# Designing a nanobody against a helicase-associated domain

The target is a helicase-associated domain-containing protein from Nakamurella alba: MPAEIAVDDDRRPPGRGSWGFQVQEAHWQQRLEAVASFRAKQDRWPRSAPPAPFEERQLGQWLGTQRRDLRTRALLDHRKRQLDRLLPGWRPL

The starting binder is a nanobody: DVQLQASGGGSVQAGGSLRLSCVASQNISSIDLMGWYRQVPGSQRERVALILGGKIEYAGSVEGRFTISRDNAKNSIYLQMNNLKPEDSAVYYCRALLGRYYWGQGTQVTVSS

A model of the two together, with the target as the first chain:
Amino acid sequence: MPAEIAVDDDRRPPGRGSWGFQVQEAHWQQRLEAVASFRAKQDRWPRSAPPAPFEERQLGQWLGTQRRDLRTRALLDHRKRQLDRLLPGWRPL
Amino acid sequence: DVQLQASGGGSVQAGGSLRLSCVASQNISSIDLMGWYRQVPGSQRERVALILGGKIEYAGSVEGRFTISRDNAKNSIYLQMNNLKPEDSAVYYCRALLGRYYWGQGTQVTVSS
């Protein structure tokens, strides 16, 4: 069930070649590391819906966006590699 | 595969110090995540300290008292534990991420009042 439709402020298109892209990439990295930290602490994926706490839901929604972007071929290759590397098992089943 | 060997546990009085070591079978500069965890019987393992992407995170209960560090030449990470309290008594484990997660064997820390 697609309960994890994400609201994600780092969806700006890539390829600007400017300050905007570099800021978006830094924010994306911060989210990746936050999910990796959550996984390391909780030994599970963050949930995207109540009753999970707000901060956990933001991470779960962000992860859901990456999974949809993988499915629709919208996920940048370097981001796919980083997700595979830091979040083993992250891909949708 | 990564093998992890933790050591340095023991018994100390409250207020004392211990230093834990964890030796990896592979070059630790290639390991994406390393950390220390602890477990009290009947509870789940909890994260104590974590190195991820060059950043260090601590559990709130140990911040300011514990310091994680790494020595790439010795393929080791350390946990310096100062001002130990009885509630720090636990089995301590190290953990690494390289392609998948690996656990070390535990080392017992006992802090007496």
């Amino acid at each position: 069930m697609p309960a994890e439709i994400a609201v994600d402020d780092d969806r700006r298109p890539p390829g600007r070649g400017s300050w905007g892209f570099q800021v978006q990439e830094a924010h994306w990295q911060q989210r990746l590391e936050a999910v990796a930290s959550f996984r390391a602490k909780q030994d599970r994926w963050p949930r995207s819906a109540p009753p999970a706490p707000f901060e956990e839901r933001q991470l779960g929604q962000w992860l859901g966006t990456q999974r949809r972007d993988l499915r629709t071929r919208a996920l940048l290759d370097h981001r796919k590699r980083q997700l595979d590397r830091l979040l083993p098992g992250w891909r949708p089943l | 595969d990564v093998q992890l060997q933790a050591s340095g546990g023991g018994s100390v009085q409250a207020g004392g110090s211990l230093r834990l070591s964890c030796v990896a079978s592979q070059n630790i500069s290639s390991i994406d995540l390393m950390g220390w965890y602890r477990q009290v019987p009947g509870s789940q393992r909890e994260r104590v300290a974590l190195i991820l992407g060059g950043k260090i995170e601590y559990a709130g209960s140990v911040e300011g008292r514990f310091t994680i560090s790494r020595d790439n030449a010795k393929n080791s990470i350390y946990l310096q534990m100062n001002n130990l309290k009885p509630e720090d008594s636990a089995v301590y484990y190290c953990r690494a991420l390289l392609g998948r997660y690996y656990w070390g064997q535990g080392t017992q820390v006992t802090v007496s009042s």

The site is mostly helical, comprising target residues Glu33, Ala36, Ser37, Arg39, Ala40, Lys41, Asp84, Arg85 and Leu86, with Asp43 and Pro88 in loops. Numbering runs sequentially along each chain, without an antibody scheme. All structures and binding outcomes here are computed predictions, not laboratory measurements.

At the start, the binder's Leu50, Leu52 and Leu97 lie against the target, while its Tyr37 and Arg95 hydrogen-bond to the backbone of target Ala40. Binder Asp32, Lys55 and Arg95 form salt bridges with target Arg85, Glu33 and Asp43, respectively. Each design substitutes residues in the reference, meaning the best binder so far, and is compared with it.

1. E57D shortens a CDR2 glutamate that hydrogen-bonds to target Ser37. Predicted affinity is essentially unchanged, and the reference stays. The aspartate forms a salt bridge with target Lys41 instead, apparently trading one polar contact for another of similar worth.

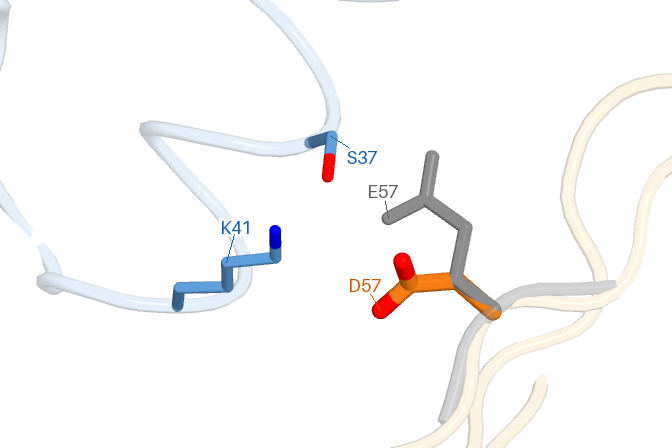
E57D beside target Ser37 and Lys41, with the old side chain in gray, the new one in orange and target residues in blue. Each close-up shows one of several predicted models, with close polar atoms joined by dashes; a bond that most other predictions lack is treated as absent in the text.

2. Y101K replaces a CDR3 tyrosine that grazes target Ala36, Arg39, Ala40, Leu86 and Pro88. The substitution is predicted to impair binding severely and is dropped. No reliable pose emerges. A flexible, charged chain may be a poor stand-in for a ring on this largely nonpolar patch, especially near target Arg39.

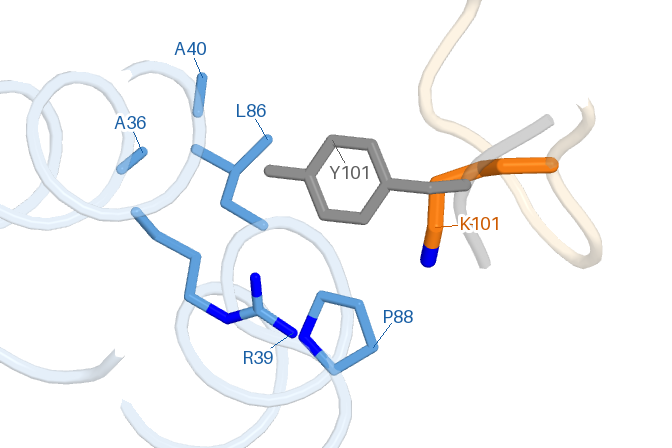
Y101K laid onto the earlier pose, with target Ala36, Arg39, Ala40, Leu86 and Pro88.

3. Y101I puts a branched hydrocarbon in place of the same lightly touching tyrosine. Predicted affinity falls steeply, so the tyrosine stays. The binder again has no dependable placement, which suggests that hydrophobicity alone cannot replace the ring's shape and reach.

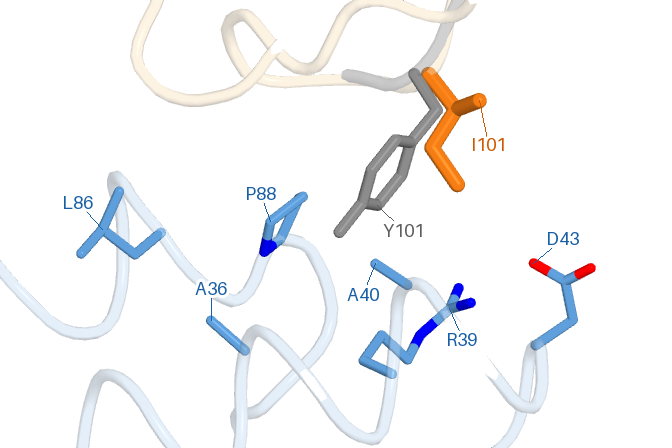
Y101I overlaid on the earlier pose, near target Arg39, Asp43, Leu86 and Pro88.

4. L52E introduces an acid where a CDR2 leucine rests on target Glu33 and Ala36. This is predicted to be very harmful and is not kept. The complex is too uncertain to show new contacts, but repulsion from target Glu33 is a plausible cause.

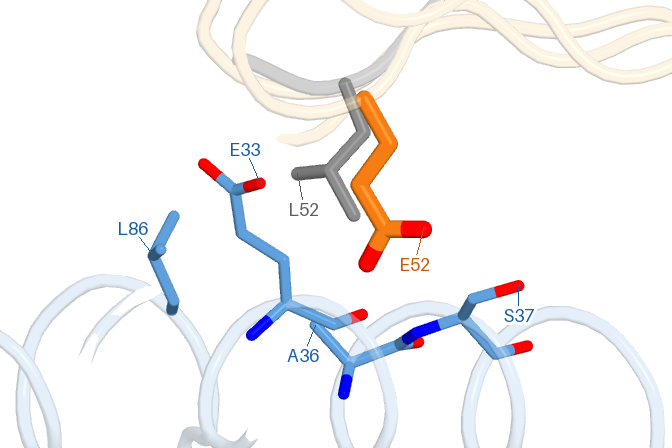
L52E placed on the earlier pose, with target Glu33, Ala36, Ser37 and Leu86.

5. G53F adds a ring to CDR2, where glycine only brushes target Glu33. It is predicted to improve binding, and this design becomes the reference. The phenylalanine packs against target Glu33, Ala36 and Leu86, probably covering surface that glycine leaves bare. Its neighbors adjust too: binder Leu52 leaves target Glu33, and binder Glu57 exchanges its hydrogen bond to target Ser37 for a salt bridge with Lys41.

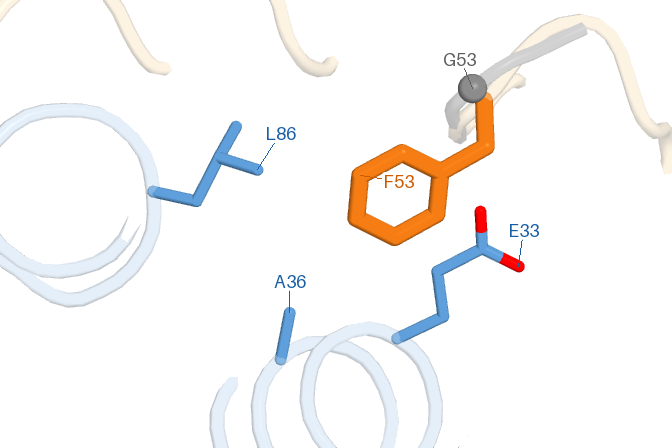
G53F with target Glu33, Ala36 and Leu86.

6. F53N and L97W change that phenylalanine and a CDR3 leucine that sits on target Leu86 and Pro88. The pair is expected to reduce affinity greatly and is discarded. No convincing pose is found. Asparagine may give up nonpolar packing, or tryptophan may be too bulky, but the effects cannot be separated.

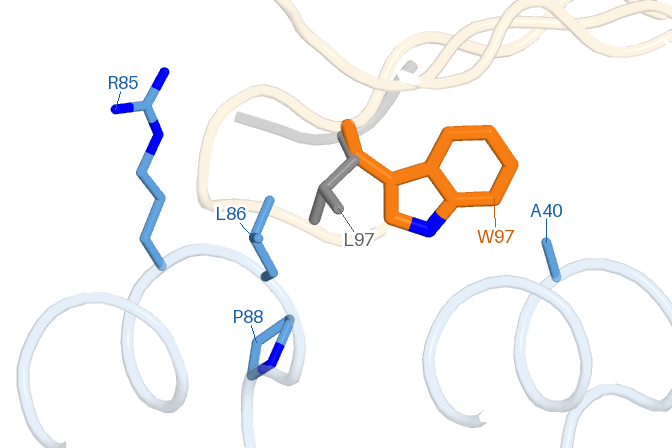
L97W laid onto the earlier pose, with target Ala40, Arg85, Leu86 and Pro88.

7. L52N and L97I alter two binder leucines, the first now against target Ser37 and the second against Leu86 and Pro88. The design is far inferior by the score, leaving the reference in place. Asn52 hydrogen-bonds to target Ser37, but Ile97 retains only Pro88, and binder Asp32 stops packing against target Arg85 and Leu86. New packing by binder Leu33 and Leu50 does not seem to make up for the loosened hold around target Leu86.

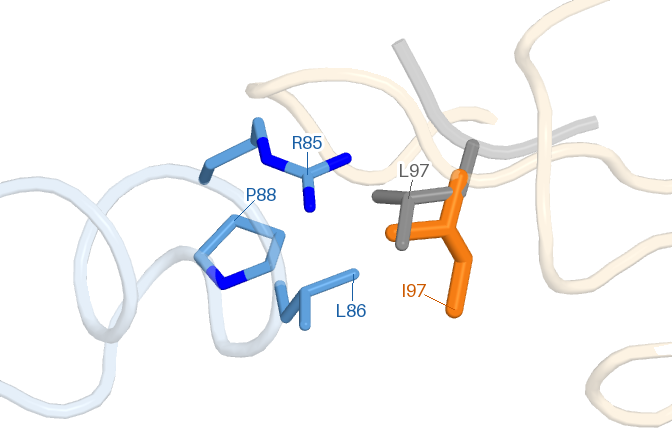
L97I with target Arg85, Leu86 and Pro88.

8. E57D and L98K combine a shorter acid at the binder position that pairs with target Lys41 and a lysine at a CDR3 position with no stable target contact. Predicted affinity increases, and both substitutions enter the reference. Asp57 preserves the packing and salt bridge with target Lys41, Lys98 has no lasting contact, and binder Leu50 regains its packing on target Ala40. These contacts do not clearly explain the gain. E57D alone is neutral in design 1, but that binder lacks Phe53, so neither substitution can take the credit.

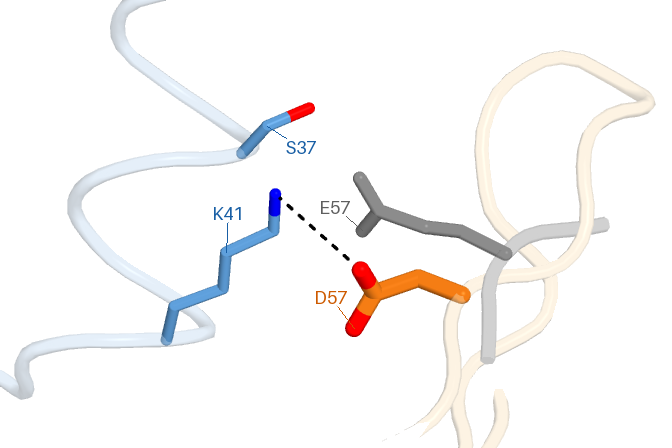
E57D with target Ser37 and Lys41.

9. Y101H puts a smaller ring in place of the tyrosine, which now packs against target Pro88. It is predicted to impair binding and is set aside. Histidine only skims the proline, the salt bridge from binder Arg95 to target Asp43 disappears, and binder Asp57 no longer packs on target Lys41. The larger ring may help seat the rest of the interface.

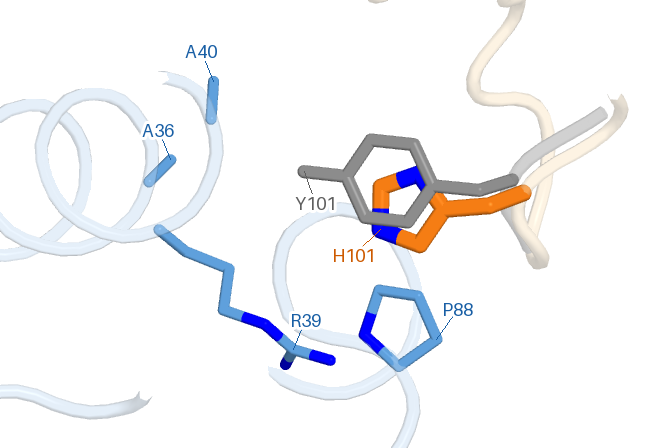
Y101H with target Ala36, Arg39, Ala40 and Pro88.

10. L50E and R100M replace a leucine lying on target Ala40 and an arginine at the fringe of target Pro88. Predicted affinity decreases sharply, and neither is retained. The pose shifts, with Glu50 hydrogen-bonding to target Ser37 and Met100 still hardly touching Pro88. Binder Arg95 gains contacts with target Ala40, but binder Tyr37 loses its backbone hydrogen bond there and Phe53 leaves target Ala36. A charge may be unwelcome over the alanine, though the methionine could also contribute.

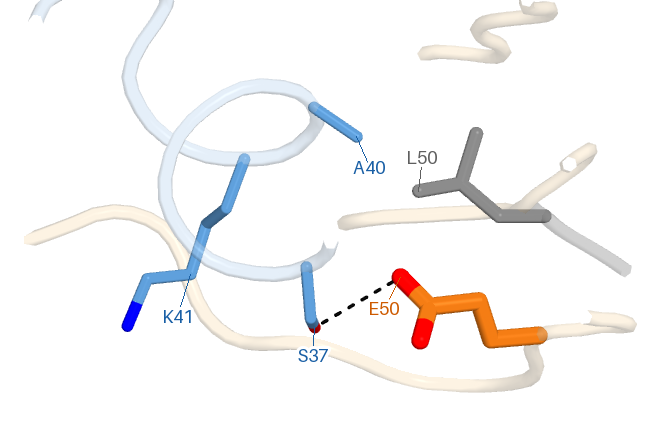
L50E with target Ser37, Ala40 and Lys41.

11. F53I and L97W replace the ring on target Glu33, Ala36 and Leu86 and the leucine on target Leu86 and Pro88. Together they are predicted to be very harmful, so the reference holds. The pose is unreliable. Trp97 is shared with design 6, making its bulk a suspect, but both designs also remove Phe53.

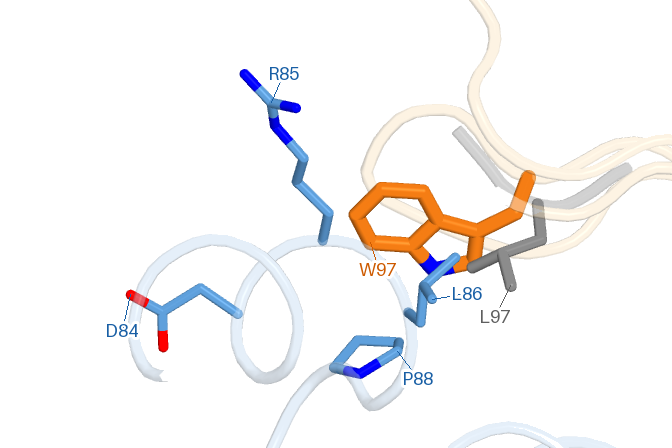
L97W with target Asp84, Arg85, Leu86 and Pro88.

12. L50Q and L97E put polar side chains in place of the leucines covering target Ala40, Leu86 and Pro88. A large drop in affinity is expected, and the pair is rejected. No trustworthy complex results. These nonpolar target side chains offer no hydrogen bonds to repay the cost of stripping water from an amide or an acid, which may explain the loss.

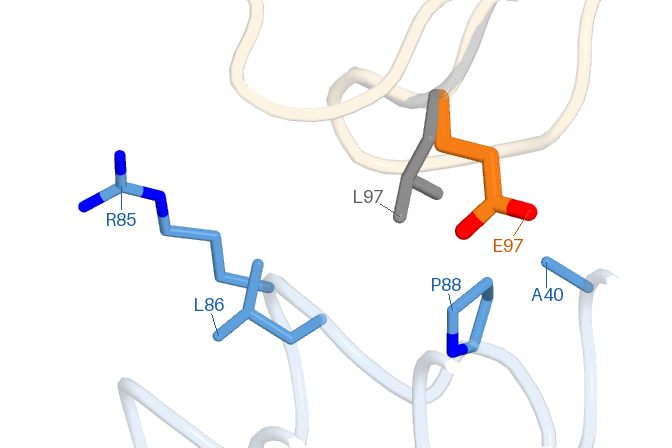
L97E overlaid on the earlier pose, with target Ala40, Arg85, Leu86 and Pro88.

13. L50I and L52V are conservative substitutions of the leucines on target Ala40 and Ser37. The design is inferior by the score and goes no further. Ile50 still meets target Ala40, while the shorter Val52 hardly reaches Ser37. Lost reach or branching close to the backbone could be responsible, even though an unfavorable approach of binder Arg47 to target Lys41 is relieved.

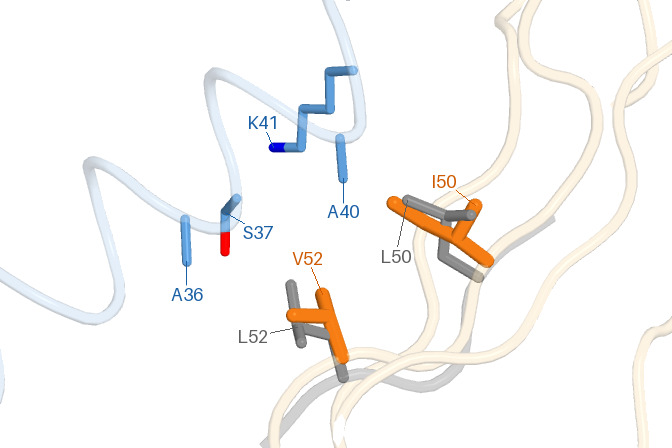
L50I and L52V with target Ala36, Ser37, Ala40 and Lys41.

14. D32S and D57Y remove two binder acids: Asp32 pairs with target Arg85 and touches Leu86, while Asp57 pairs with target Lys41. The combination is predicted to impair binding drastically, and both acids stay. There is no credible pose. Neither replacement can form a salt bridge, a likely reason, although the share of each is unknown.

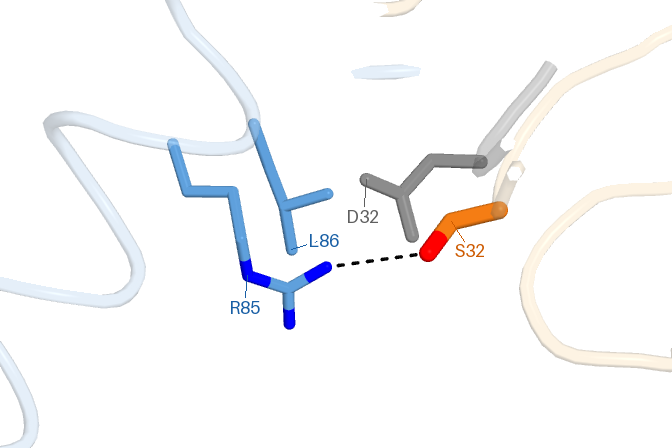
D32S with target Arg85 and Leu86.

15. L52Q places a neutral amide where leucine packs against target Ser37. It is predicted to be harmless but no real help, so leucine remains. Glutamine lightly touches target Ala36, Ser37 and Ala40, and binder Asp57 loses its packing on target Lys41. Set beside design 4, this suggests that position 52 tolerates polarity better than negative charge, although the references differ.

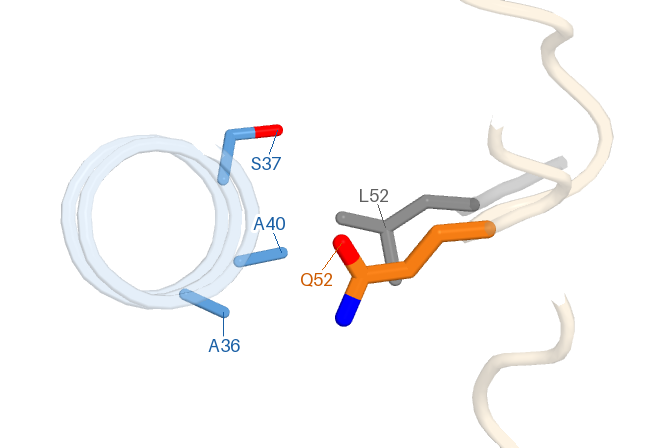
L52Q with target Ala36, Ser37 and Ala40.

16. F53Y and Y101D add a hydroxyl to the ring on target Glu33, Ala36 and Leu86 and replace the ring on target Pro88 with an acid. Predicted affinity decreases, and the reference is unchanged. The binder adopts a different pose, in which Tyr53 lies on target Ala36, Ser37 and Ala40 and hydrogen-bonds to Ser37. Asp101 has no persistent contact. With the whole arrangement altered, neither substitution can be judged alone.

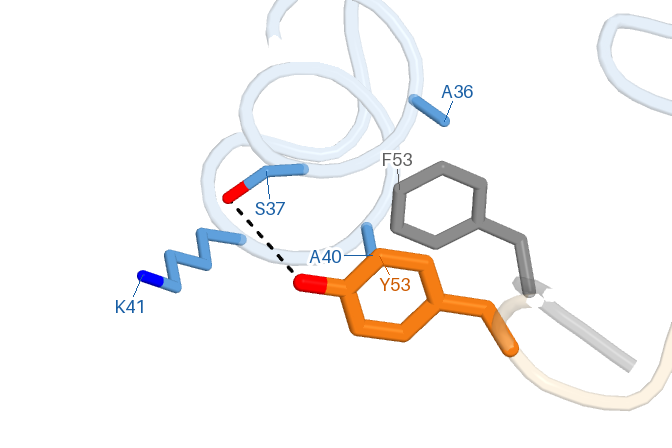
F53Y with target Ala36, Ser37, Ala40 and Lys41, showing the old binder laid onto the new pose.

17. Y101N exchanges the tyrosine on target Pro88 for a small amide. It is expected to reduce affinity substantially and is not adopted. Asparagine makes only glancing contact with the proline, and binder Arg95 loses its salt bridge to target Asp43, as it does with histidine. This again suggests that the large ring supports neighboring contacts.

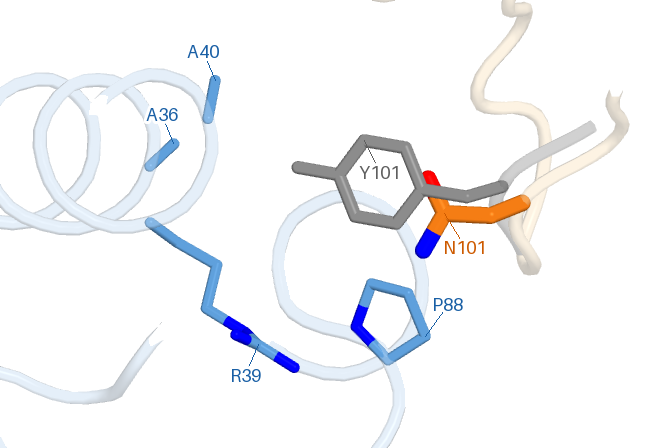
Y101N with target Ala36, Arg39, Ala40 and Pro88.

The best binder overall is design 8, carrying G53F, E57D and L98K. It has a confidently modelled interface and is far superior to the start by the score.

Its sequence is: DVQLQASGGGSVQAGGSLRLSCVASQNISSIDLMGWYRQVPGSQRERVALILFGKIDYAGSVEGRFTISRDNAKNSIYLQMNNLKPEDSAVYYCRALKGRYYWGQGTQVTVSS

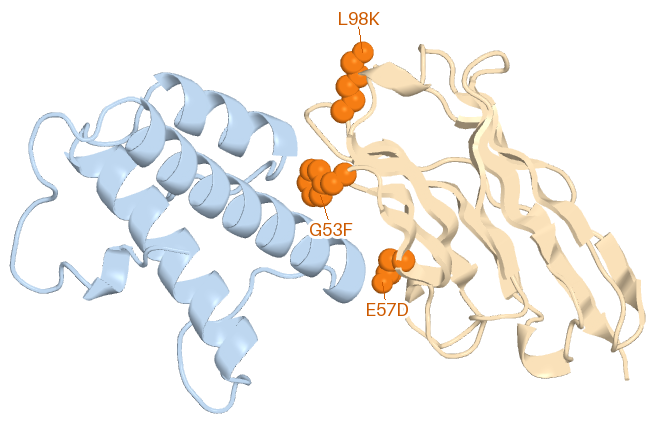
The whole final complex, with the target in pale blue, the binder in pale orange and side chains that differ from the start as orange spheres.

For this target, the predictions favor nonpolar packing bordered by complementary charges. Binder Phe53 covers target Glu33, Ala36 and Leu86, and is the only substitution predicted to help on its own. Binder Tyr101 belongs against target Pro88: every single replacement lowers predicted affinity, with the aromatic histidine costing least. Leucines at binder positions 50 and 97 suit target Ala40 and the Leu86–Pro88 patch, though the evidence comes from paired substitutions. Position 52 accepts leucine or glutamine.

Around this core, the favored design keeps acids at binder positions 32 and 57 for target Arg85 and Lys41, Arg95 for target Asp43, and Tyr37 for the backbone of target Ala40. The predictions argue against glutamate at binder position 52, removing both acids, losing the ring at 101, and combinations that put polar residues at 50 or tryptophan at 97. They also give little reason to trade established packing for a hydrogen bond to target Ser37.